# Mutating an antibody Fv against a bacterial nucleotidyl transferase domain

Our target is a bacterial polymerase nucleotidyl transferase domain-containing protein.

Target sequence: MDSRADIIEQLKIFRKNLEKRIHVDRVIFFGSRVSGGPGGDSDIDLIVVSEDFAGKRFRHRPLGFYDYWTLEYPVDFLCYTTEEFDKLKDQVTIVRNAVDTGVEIS

Starting Fv, numbered sequentially along each chain: VH: QVQLRESGPGLVKPSQTLSLTCTVSGDSVSSRGSHWNWIRQRPGRGLEWIGYIYYQGSTEYNPSLRSRIAISLETAKNQLSLRLSSVSAADTAIYYCARASRLEYGEINYLAIDFWGQGTLVTVSS VL: DIQMTQSPSSLSASVGDRVTITCRASHNVSIDLNWYQQKPGKAPKLLIYAASALHSGVPSRFSGSGSRTDFTLTISSLQPEDFAAYYCQQAFSSTLTFGQGTRLEIK

Predicted starting complex, target first:
């Protein structure tokens, strides 16, 4: 079972690889694995923000991301354009909660 | 038209630092999504990737050389640079700078080195 | 670190021949595999990216195929200007690696 710090380091590598495919504005690690919820049966929750999602159907936005996924945990990607993210982060949404409580992966 | 040109001393003494500059024209080193690379080719040998710097400043280096490499951008001069410390005869090579870009295939972009400088020979000798 | 192994190291062929060069990765690289051509005394140039996509201006006699660990570059009818060194290169890992190269000579 990886520590939170180990997961964060692996996510930094994931972000670097992702930047070979799209321009990555932000990656935010959030959810139960950050806030101390259930143990090893929870998914890793990630918000990915990129202008490159514009014009793509929501379900197609993470296409190709799993090629770089080497962590031994399931992952849920929430992929927003910069405009969508900016709007949602200022409202009472899961996005605002992720910004307030999550870990920025840089 | 994008052009890259390497410059620097052609002869470096052992144990010193090799310093090269790459001047970019027809494009900006700050271009969104660009990965600026250094690659070398020892006499009679194949291509060896040294490292890249991403347009926002983050770097990745060849693990076998990592402790001796520094790559940086000088955006005001539209240049990238390579410093390789503690050189030996094994570092004698033609050094290339190169741009890698995200090229579209289907709905996904893929990184590839789409422009290369002409290369500059650096000899490490006493 | 992902190692790339090309085969053969060199080959001789005649104009008009069909030529195949292979590249094997030590780890799965998906289709993040590029091919470069380097003529003597010149810088390399990109031929193929994403395993099979022809770069702009590359003649259609060049083709690429493969995924994961096994890749091929094919020249369907060799021309005099195709005598060069060829390199595969993976772009899947955070660090990039080239194959050792294949030298194609005229018979």
């Amino acid at each position: 079972m990886d520590s939170r710090a180990d997961i964060i380091e692996q996510l930094k590598i994931f972000r670097k690889n992702l930047e070979k495919r799209i321009h990555v504005d932000r990656v935010i690690f959030f959810g139960s694995r950050v806030s101390g919820g259930p143990g090893g049966d929870s998914d890793i929750d990630l918000i990915v923000v990129s202008e490159d999602f514009a014009g793509k159907r929501f379900r197609h936005r993470p296409l190709g991301f799993y090629d770089y996924w080497t962590l031994e945990y399931p992952v849920d990607f929430l992929c927003y354009t910069t405009e969508e993210f900016d709007k949602l982060k200022d409202q009472v949404t899961i996005v605002r909660n992720a910004v307030d409580t999550g870990v920025e992966i840089s | 038209q994008v052009q890259l040109r390497e410059s620097g001393p052609g002869l470096v003494k052992p144990s010193q630092t090799l310093s090269l500059t790459c001047t970019v024209s027809g494009d900006s080193v700050s271009s969104r999504g660009s990965h600026w690379n250094w690659i070398r080719q020892r006499p009679g040998r194949g291509l060896e990737w040294i490292g890249y710097i991403y347009y926002q400043g983050s770097t990745e280096y060849n693990p076998s050389l990592r402790s001796r490499i520094a790559i940086s951008l000088e955006t005001a001069k539209n240049q990238l640079s390579l410093r390789l410390s503690s050189v030996s005869a094994a570092d004698t090579a033609i050094y290339y700078c190169a741009r890698a870009s995200r090229l579209e295939y289907g709905e996904i972009n893929y990184l590839a080195i789409d422009f290369w400088g002409q290369g500059t020979l650096v000899t490490v000798s006493s | 670190d992902i190692q790339m192994t090309q085969s053969p190291s060199s080959l001789s062929a005649s104009v008009g021949d069909r030529v195949t060069i292979t590249c094997r990765a030590s780890h799965n690289v998906s289709i993040d595999l590029n091919w470069y051509q380097q003529k003597p005394g010149k810088a390399p140039k990109l031929l193929i990216y994403a395993a099979s996509a022809l770069h702009s201006g590359v003649p259609s006699r060049f083709s690429g195929s493969g995924s994961r660990t096994d890749f091929t570059l094919t020249i369907s009818s060799l021309q005099p200007e195709d005598f060069a060194a060829y390199y595969c290169q993976q772009a899947f890992s955070s660090t990039l690696t080239f194959g050792q190269g294949t030298r194609l000579e005229i018979k």

Every structure here is predicted, and every outcome is computed from those structures rather than measured.

## VL A to L at position 91 and S to D at position 93

We begin in CDR-L3, where VL A91 and S93 hydrogen-bond to target K20 through their backbones, and mutate them to L and D. Predicted affinity is essentially unchanged, so we keep the starting design. Both bonds survive, presumably because they need no particular side chain.

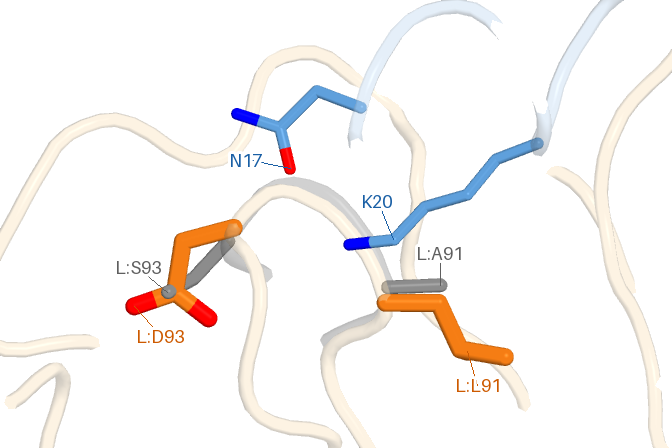
VL A to L at position 91 and S to D at position 93 near target N17 and K20, with old side chains gray, new ones orange and target residues blue. Here and below, any dashes link polar atoms that lie close in one sampled model; a bond that most other predictions lack is treated as absent in the text.

## VH E to D at position 60

VH E60 lies against target K16 and forms a salt bridge with it. We shorten it to D. The variant ranks about level, and E stays. The shorter acid still reaches K16, suggesting some latitude in length.

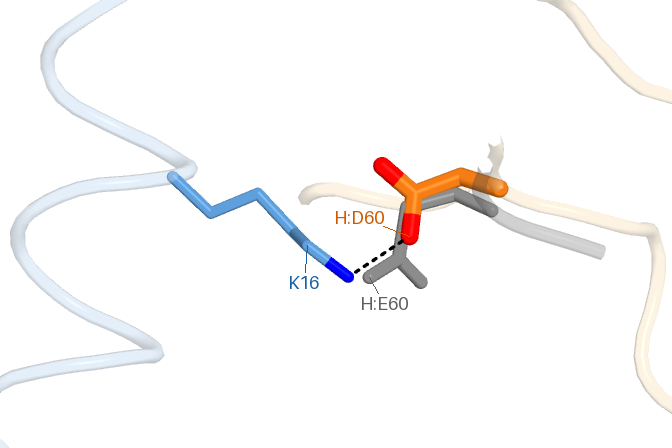
VH E to D at position 60, with target K16.

## VH R to K at position 102 and VL S to A at position 94

VH R102, in CDR-H3, runs along target K20 through H23 and hydrogen-bonds to the backbone of E19 and I22. VL S94 uses its backbone to bond to target N17. With K and A in their places, the calculation shows no real preference, and we adopt neither. K102 loses the I22 bond and the H23 contact but keeps the rest, while A94 retains the backbone bond.

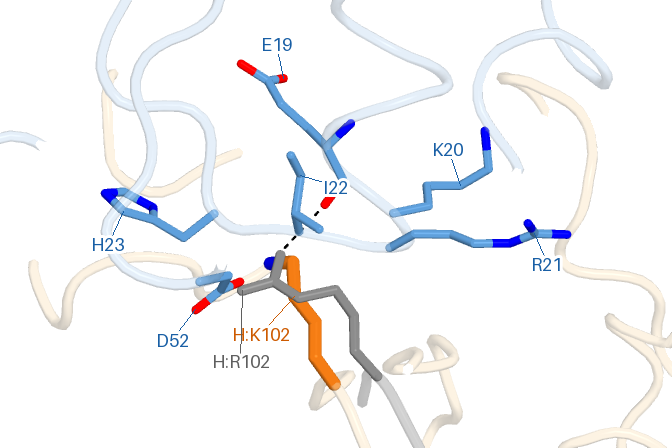
VH R to K at position 102, with target E19 through H23 and D52.

## VH R to S at position 102 and VL S to V at position 30

Now that same R becomes S, while VL S30, hydrogen-bonded to target D67, becomes V. This variant ranks lower and is dropped. It yields no reliable bound structure. Serine is probably too short to replace arginine, and valine has no hydroxyl for D67, but we cannot apportion the loss.

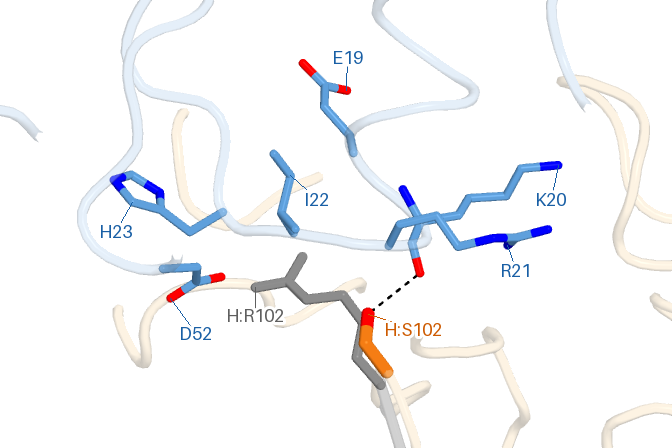
VH R to S at position 102, with target E19 through H23 and D52.

## VH N to T at position 109 and VL F to Y at position 92

VH N109 touches target R21 and hydrogen-bonds to its backbone. VL F92 rests against target D67 and Y68, its backbone bonded to K20. We substitute T and Y, respectively. The modelled interaction is about as strong as before, so the starting design stands. T109 bonds to the backbone of target K20 and R21, Y92 to that of D67, and VH R102 gains a salt bridge to target D52. Extra polar contacts need not pay, perhaps because those groups must first shed water.

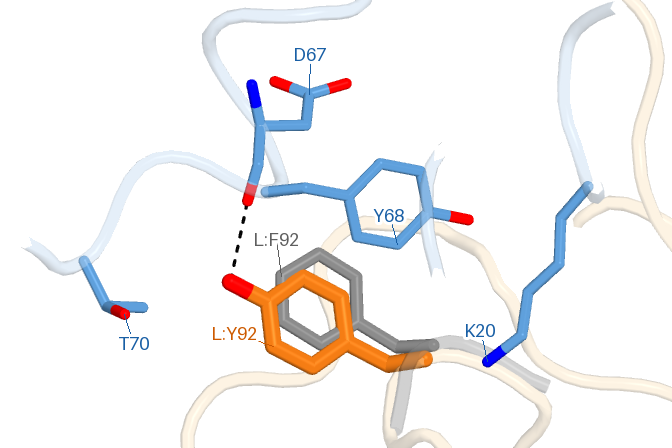
VL F to Y at position 92, with target K20, D67, Y68 and T70.

## VH R to K at position 32 and VL F to L at position 92

VH R32, in CDR-H1, touches and hydrogen-bonds to target H23 and pairs with E51. We make it K, and change VL F92, beside target D67 and Y68, to L. Predicted affinity is higher, and this becomes the running best. K32 loses the hydrogen bond, while L92 keeps the contacts of phenylalanine. Leucine may fit more comfortably, but the contacts do not explain the gain.

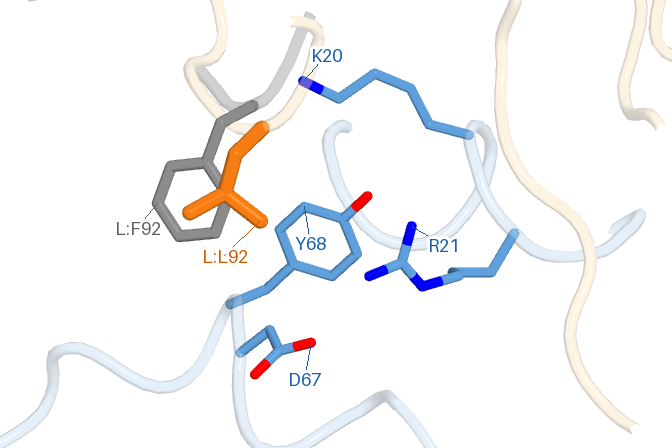
VL F to L at position 92, with target K20, R21, D67 and Y68.

## VH N to I at position 109

We return to VH N109, the hydrogen-bond partner of the target R21 backbone, and try I alone. The calculation strongly disfavors it, and N stays. No dependable pose emerges. Since threonine is also branched and was tolerated, the likelier problem is losing a polar group that satisfies the target backbone.

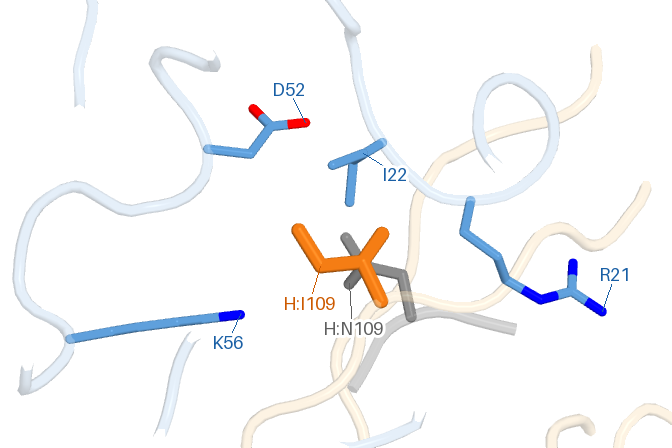
VH N to I at position 109, with target R21, I22, D52 and K56.

## VL S to D at position 94

In the running best, VL S94 only grazes target N17 and K20. We mutate it to D. The variant ranks far lower, so we keep S. The model cannot place this Fv with confidence. Alanine was tolerated here, so the added charge or bulk is the likely trouble, even with a target lysine nearby.

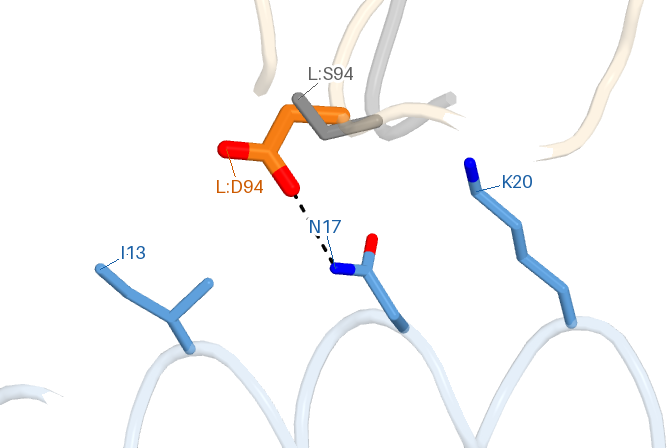
VL S to D at position 94, with target I13, N17 and K20.

## VH H to F at position 35

VH H35 makes only slight contact with target E19 and K20, and we replace it with F. The modelled interaction gets stronger, giving us a new running best. The ring settles against both residues, plausibly covering the nonpolar stems of their charged side chains. Elsewhere, VH N109 gains a backbone bond to target R21, and VL S94 bonds to target N17.

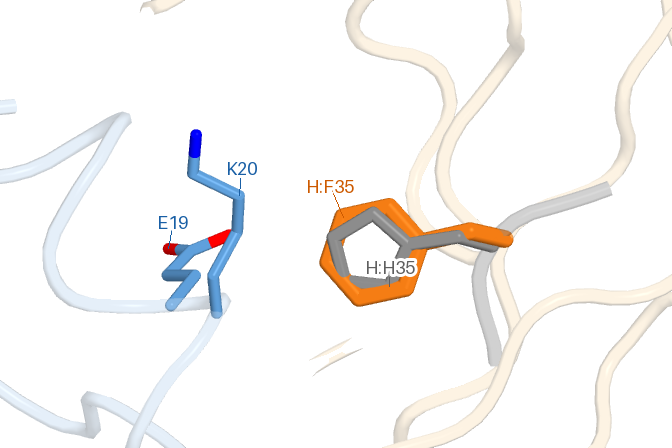
VH H to F at position 35, with target E19 and K20.

## VH E to Q at position 60 and VL L to A at position 92

Here VH E60, the salt-bridge partner of target K16, becomes Q, and VL L92, against target D67 and Y68, becomes A. Predicted affinity is lower, and both are discarded. Q60 merely brushes K16, and A92 hardly reaches K20 or Y68. Lost charge, lost bulk or both could be responsible.

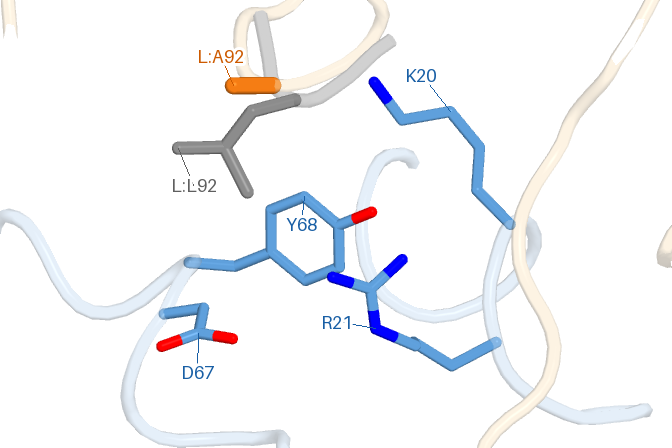
VL L to A at position 92, with target K20, R21, D67 and Y68.

## VH G to D at position 33 and VL S to G at position 93

VH G33 skims target H23, and VL S93 has its backbone bond to target K20. We make them D and G, respectively. The pair is favored by the calculation and joins the running best. D33 finds no consistent target partner, G93 keeps the backbone bond, and VH Y54 gains a hydrogen bond to target H23. The loops may sit differently, though neither mutation can claim the credit alone.

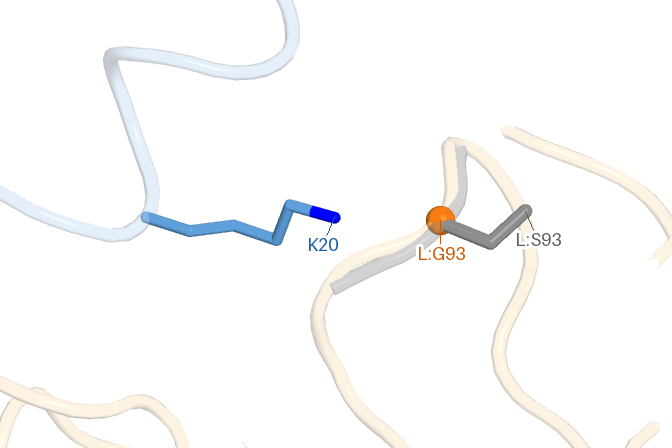
VL S to G at position 93, with target K20.

## VH F to D at position 35 and E to F at position 107

VH F35 covers target E19 and K20. VH E107 touches target L63 and hydrogen-bonds to H60 and, through its own backbone, to K56. We put D at 35 and F at 107. Predicted affinity is much lower, and the running best holds. No trustworthy complex is predicted. An acid beside target E19 may be repelled, and phenylalanine cannot replace glutamate's bond to H60; either could matter.

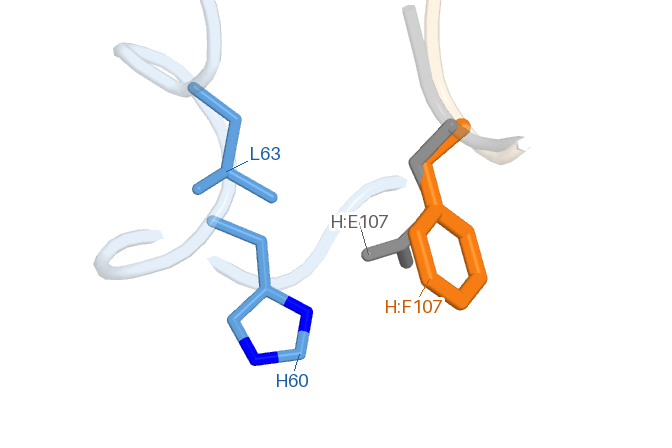
VH E to F at position 107, overlaid on the earlier design's pose, with target H60 and L63.

## VH K to R at position 32

VH K32 now simply leans on target H23, and we restore R. The ranking hardly moves, so K stays. Arginine forms salt bridges with target E19 and D25 and hydrogen bonds with H23 and the V24 backbone. VH D33 and R102 also bond to H23, but VH Y54 and Y55 lose contacts there, and R102 loses its packing with target R21. The gains and losses appear to cancel.

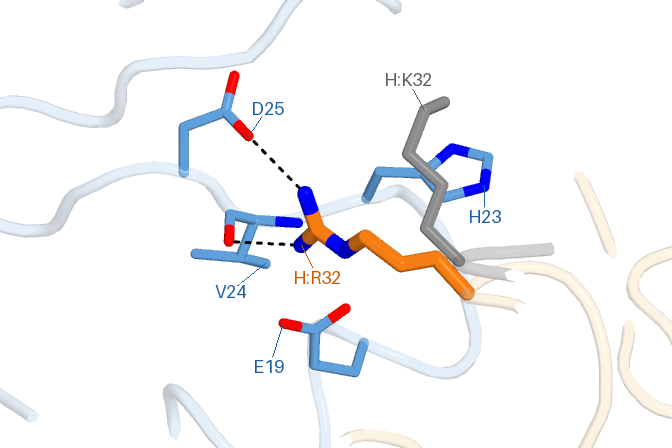
VH K to R at position 32, with target E19, H23, V24 and D25.

## VH R to E at position 102 and N to Q at position 109

VH R102 spans target E19 through H23, now with a salt bridge to E19, while VH N109 bonds to target R21. We mutate them to E and Q. The modelled interaction gets far weaker, and we keep neither. The pose is too uncertain to read. Reversing the charge beside E19 is a plausible cause, though the longer amide may also misplace its bond.

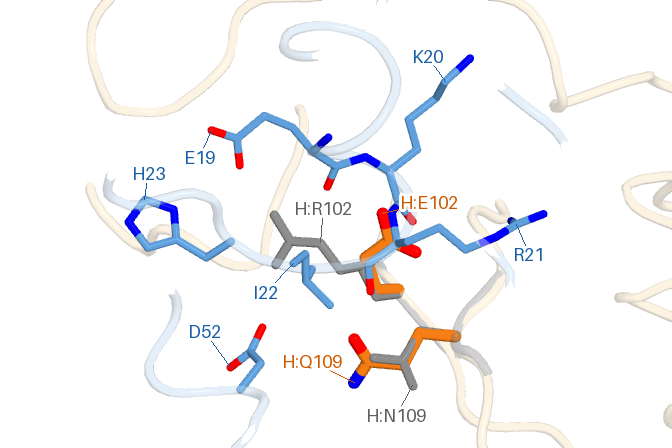
VH R to E at position 102 and N to Q at position 109, overlaid on the earlier design's pose, with target E19 through H23 and D52.

## VH Y to L at position 54

VH Y54, in CDR-H2, lies against target E19 and hydrogen-bonds to it and to H23. We try L. Predicted affinity stays about the same, and Y remains. Leucine keeps only the packing, which suggests those hydrogen bonds add little overall.

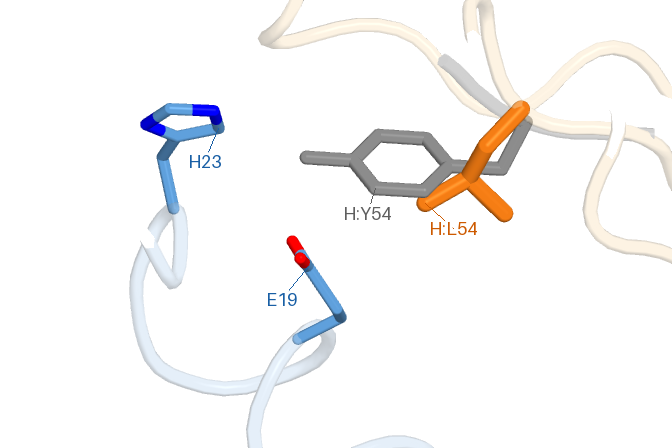
VH Y to L at position 54, with target E19 and H23.

## VH K to R at position 32 and E to R at position 104

We again swap VH K32, beside target H23, for R, and also put R in place of VH E104, which has no lasting target contact. The variant ranks alongside the running best and does not replace it. R32 brings the same trade of contacts as before. R104 stays clear of the target, probably why its reversed charge goes unnoticed.

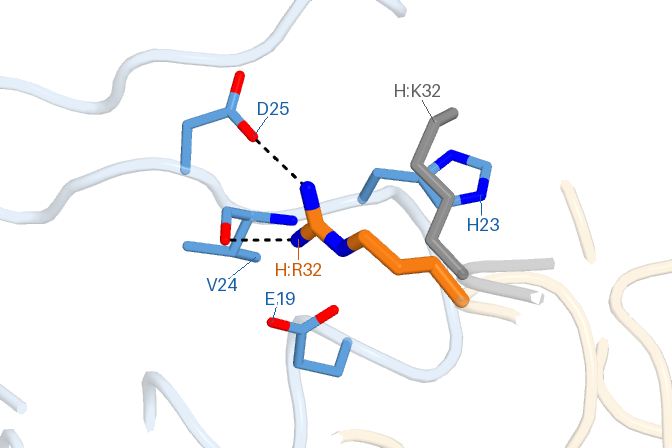
VH K to R at position 32, with target E19, H23, V24 and D25.

## VH Y to F at position 55 and VL D to K at position 32

VH Y55 rests against target H23. VL D32 forms a salt bridge with target R21 but sits near the like-charged D67. We change them to F and K, respectively. The calculation disfavors the pair, and we leave it behind. F55 still touches H23, while VL K32 pairs with D67 and touches Y68. However, the R21 salt bridge is gone, VH N109 loses its bonds to R21, and VH I108 leaves target G64. Engaging R21 seems worth more than relieving the repulsion, although the mutations are not tested separately.

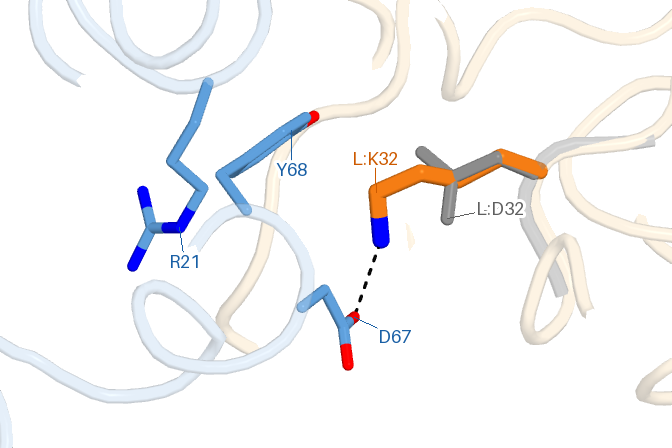
VL D to K at position 32, with target R21, D67 and Y68.

## What the predictions favor

The best design overall carries VH K32, D33 and F35 with VL L92 and G93. It ranks far higher than the start, with a confidently predicted interface.

Final sequence: VH: QVQLRESGPGLVKPSQTLSLTCTVSGDSVSSKDSFWNWIRQRPGRGLEWIGYIYYQGSTEYNPSLRSRIAISLETAKNQLSLRLSSVSAADTAIYYCARASRLEYGEINYLAIDFWGQGTLVTVSS VL: DIQMTQSPSSLSASVGDRVTITCRASHNVSIDLNWYQQKPGKAPKLLIYAASALHSGVPSRFSGSGSRTDFTLTISSLQPEDFAAYYCQQALGSTLTFGQGTRLEIK

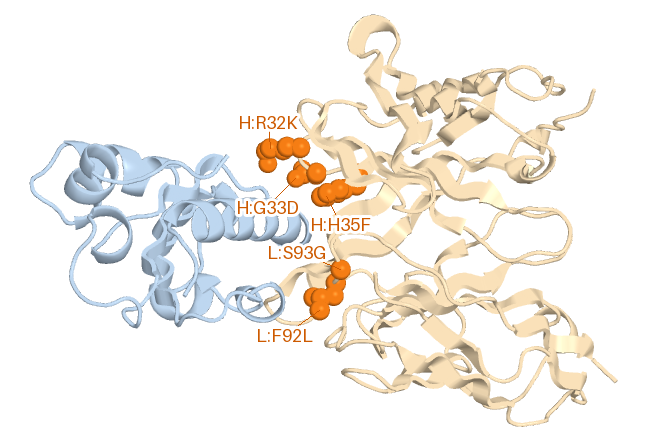
The whole final complex, with the target pale blue, the binder pale orange and side chains that differ from the start as orange spheres.

The interface centers on the target's helical stretch from K16 to R21 and the adjoining loop residues I22 and H23. There, the predictions favor a long, positive side chain at VH 102, a compact hydrogen-bonding one at VH 109, and phenylalanine at VH 35 over target E19 and K20.

Around that center, they favor acids at VH 60 and VL 32, facing target K16 and R21, and leucine at VL 92 against target D67 and Y68, though this evidence comes largely from paired mutations. VL 91 and 93 reach target K20 through their backbones and tolerate some variety, while VL 94 appears to need something small and neutral.

The clearest things to avoid are isoleucine at VH 109 and aspartate at VL 94, with acids at VH 35 and 102 also suspect. Extra hydrogen bonds or salt bridges do not by themselves raise predicted affinity, especially when they cost contact with target R21.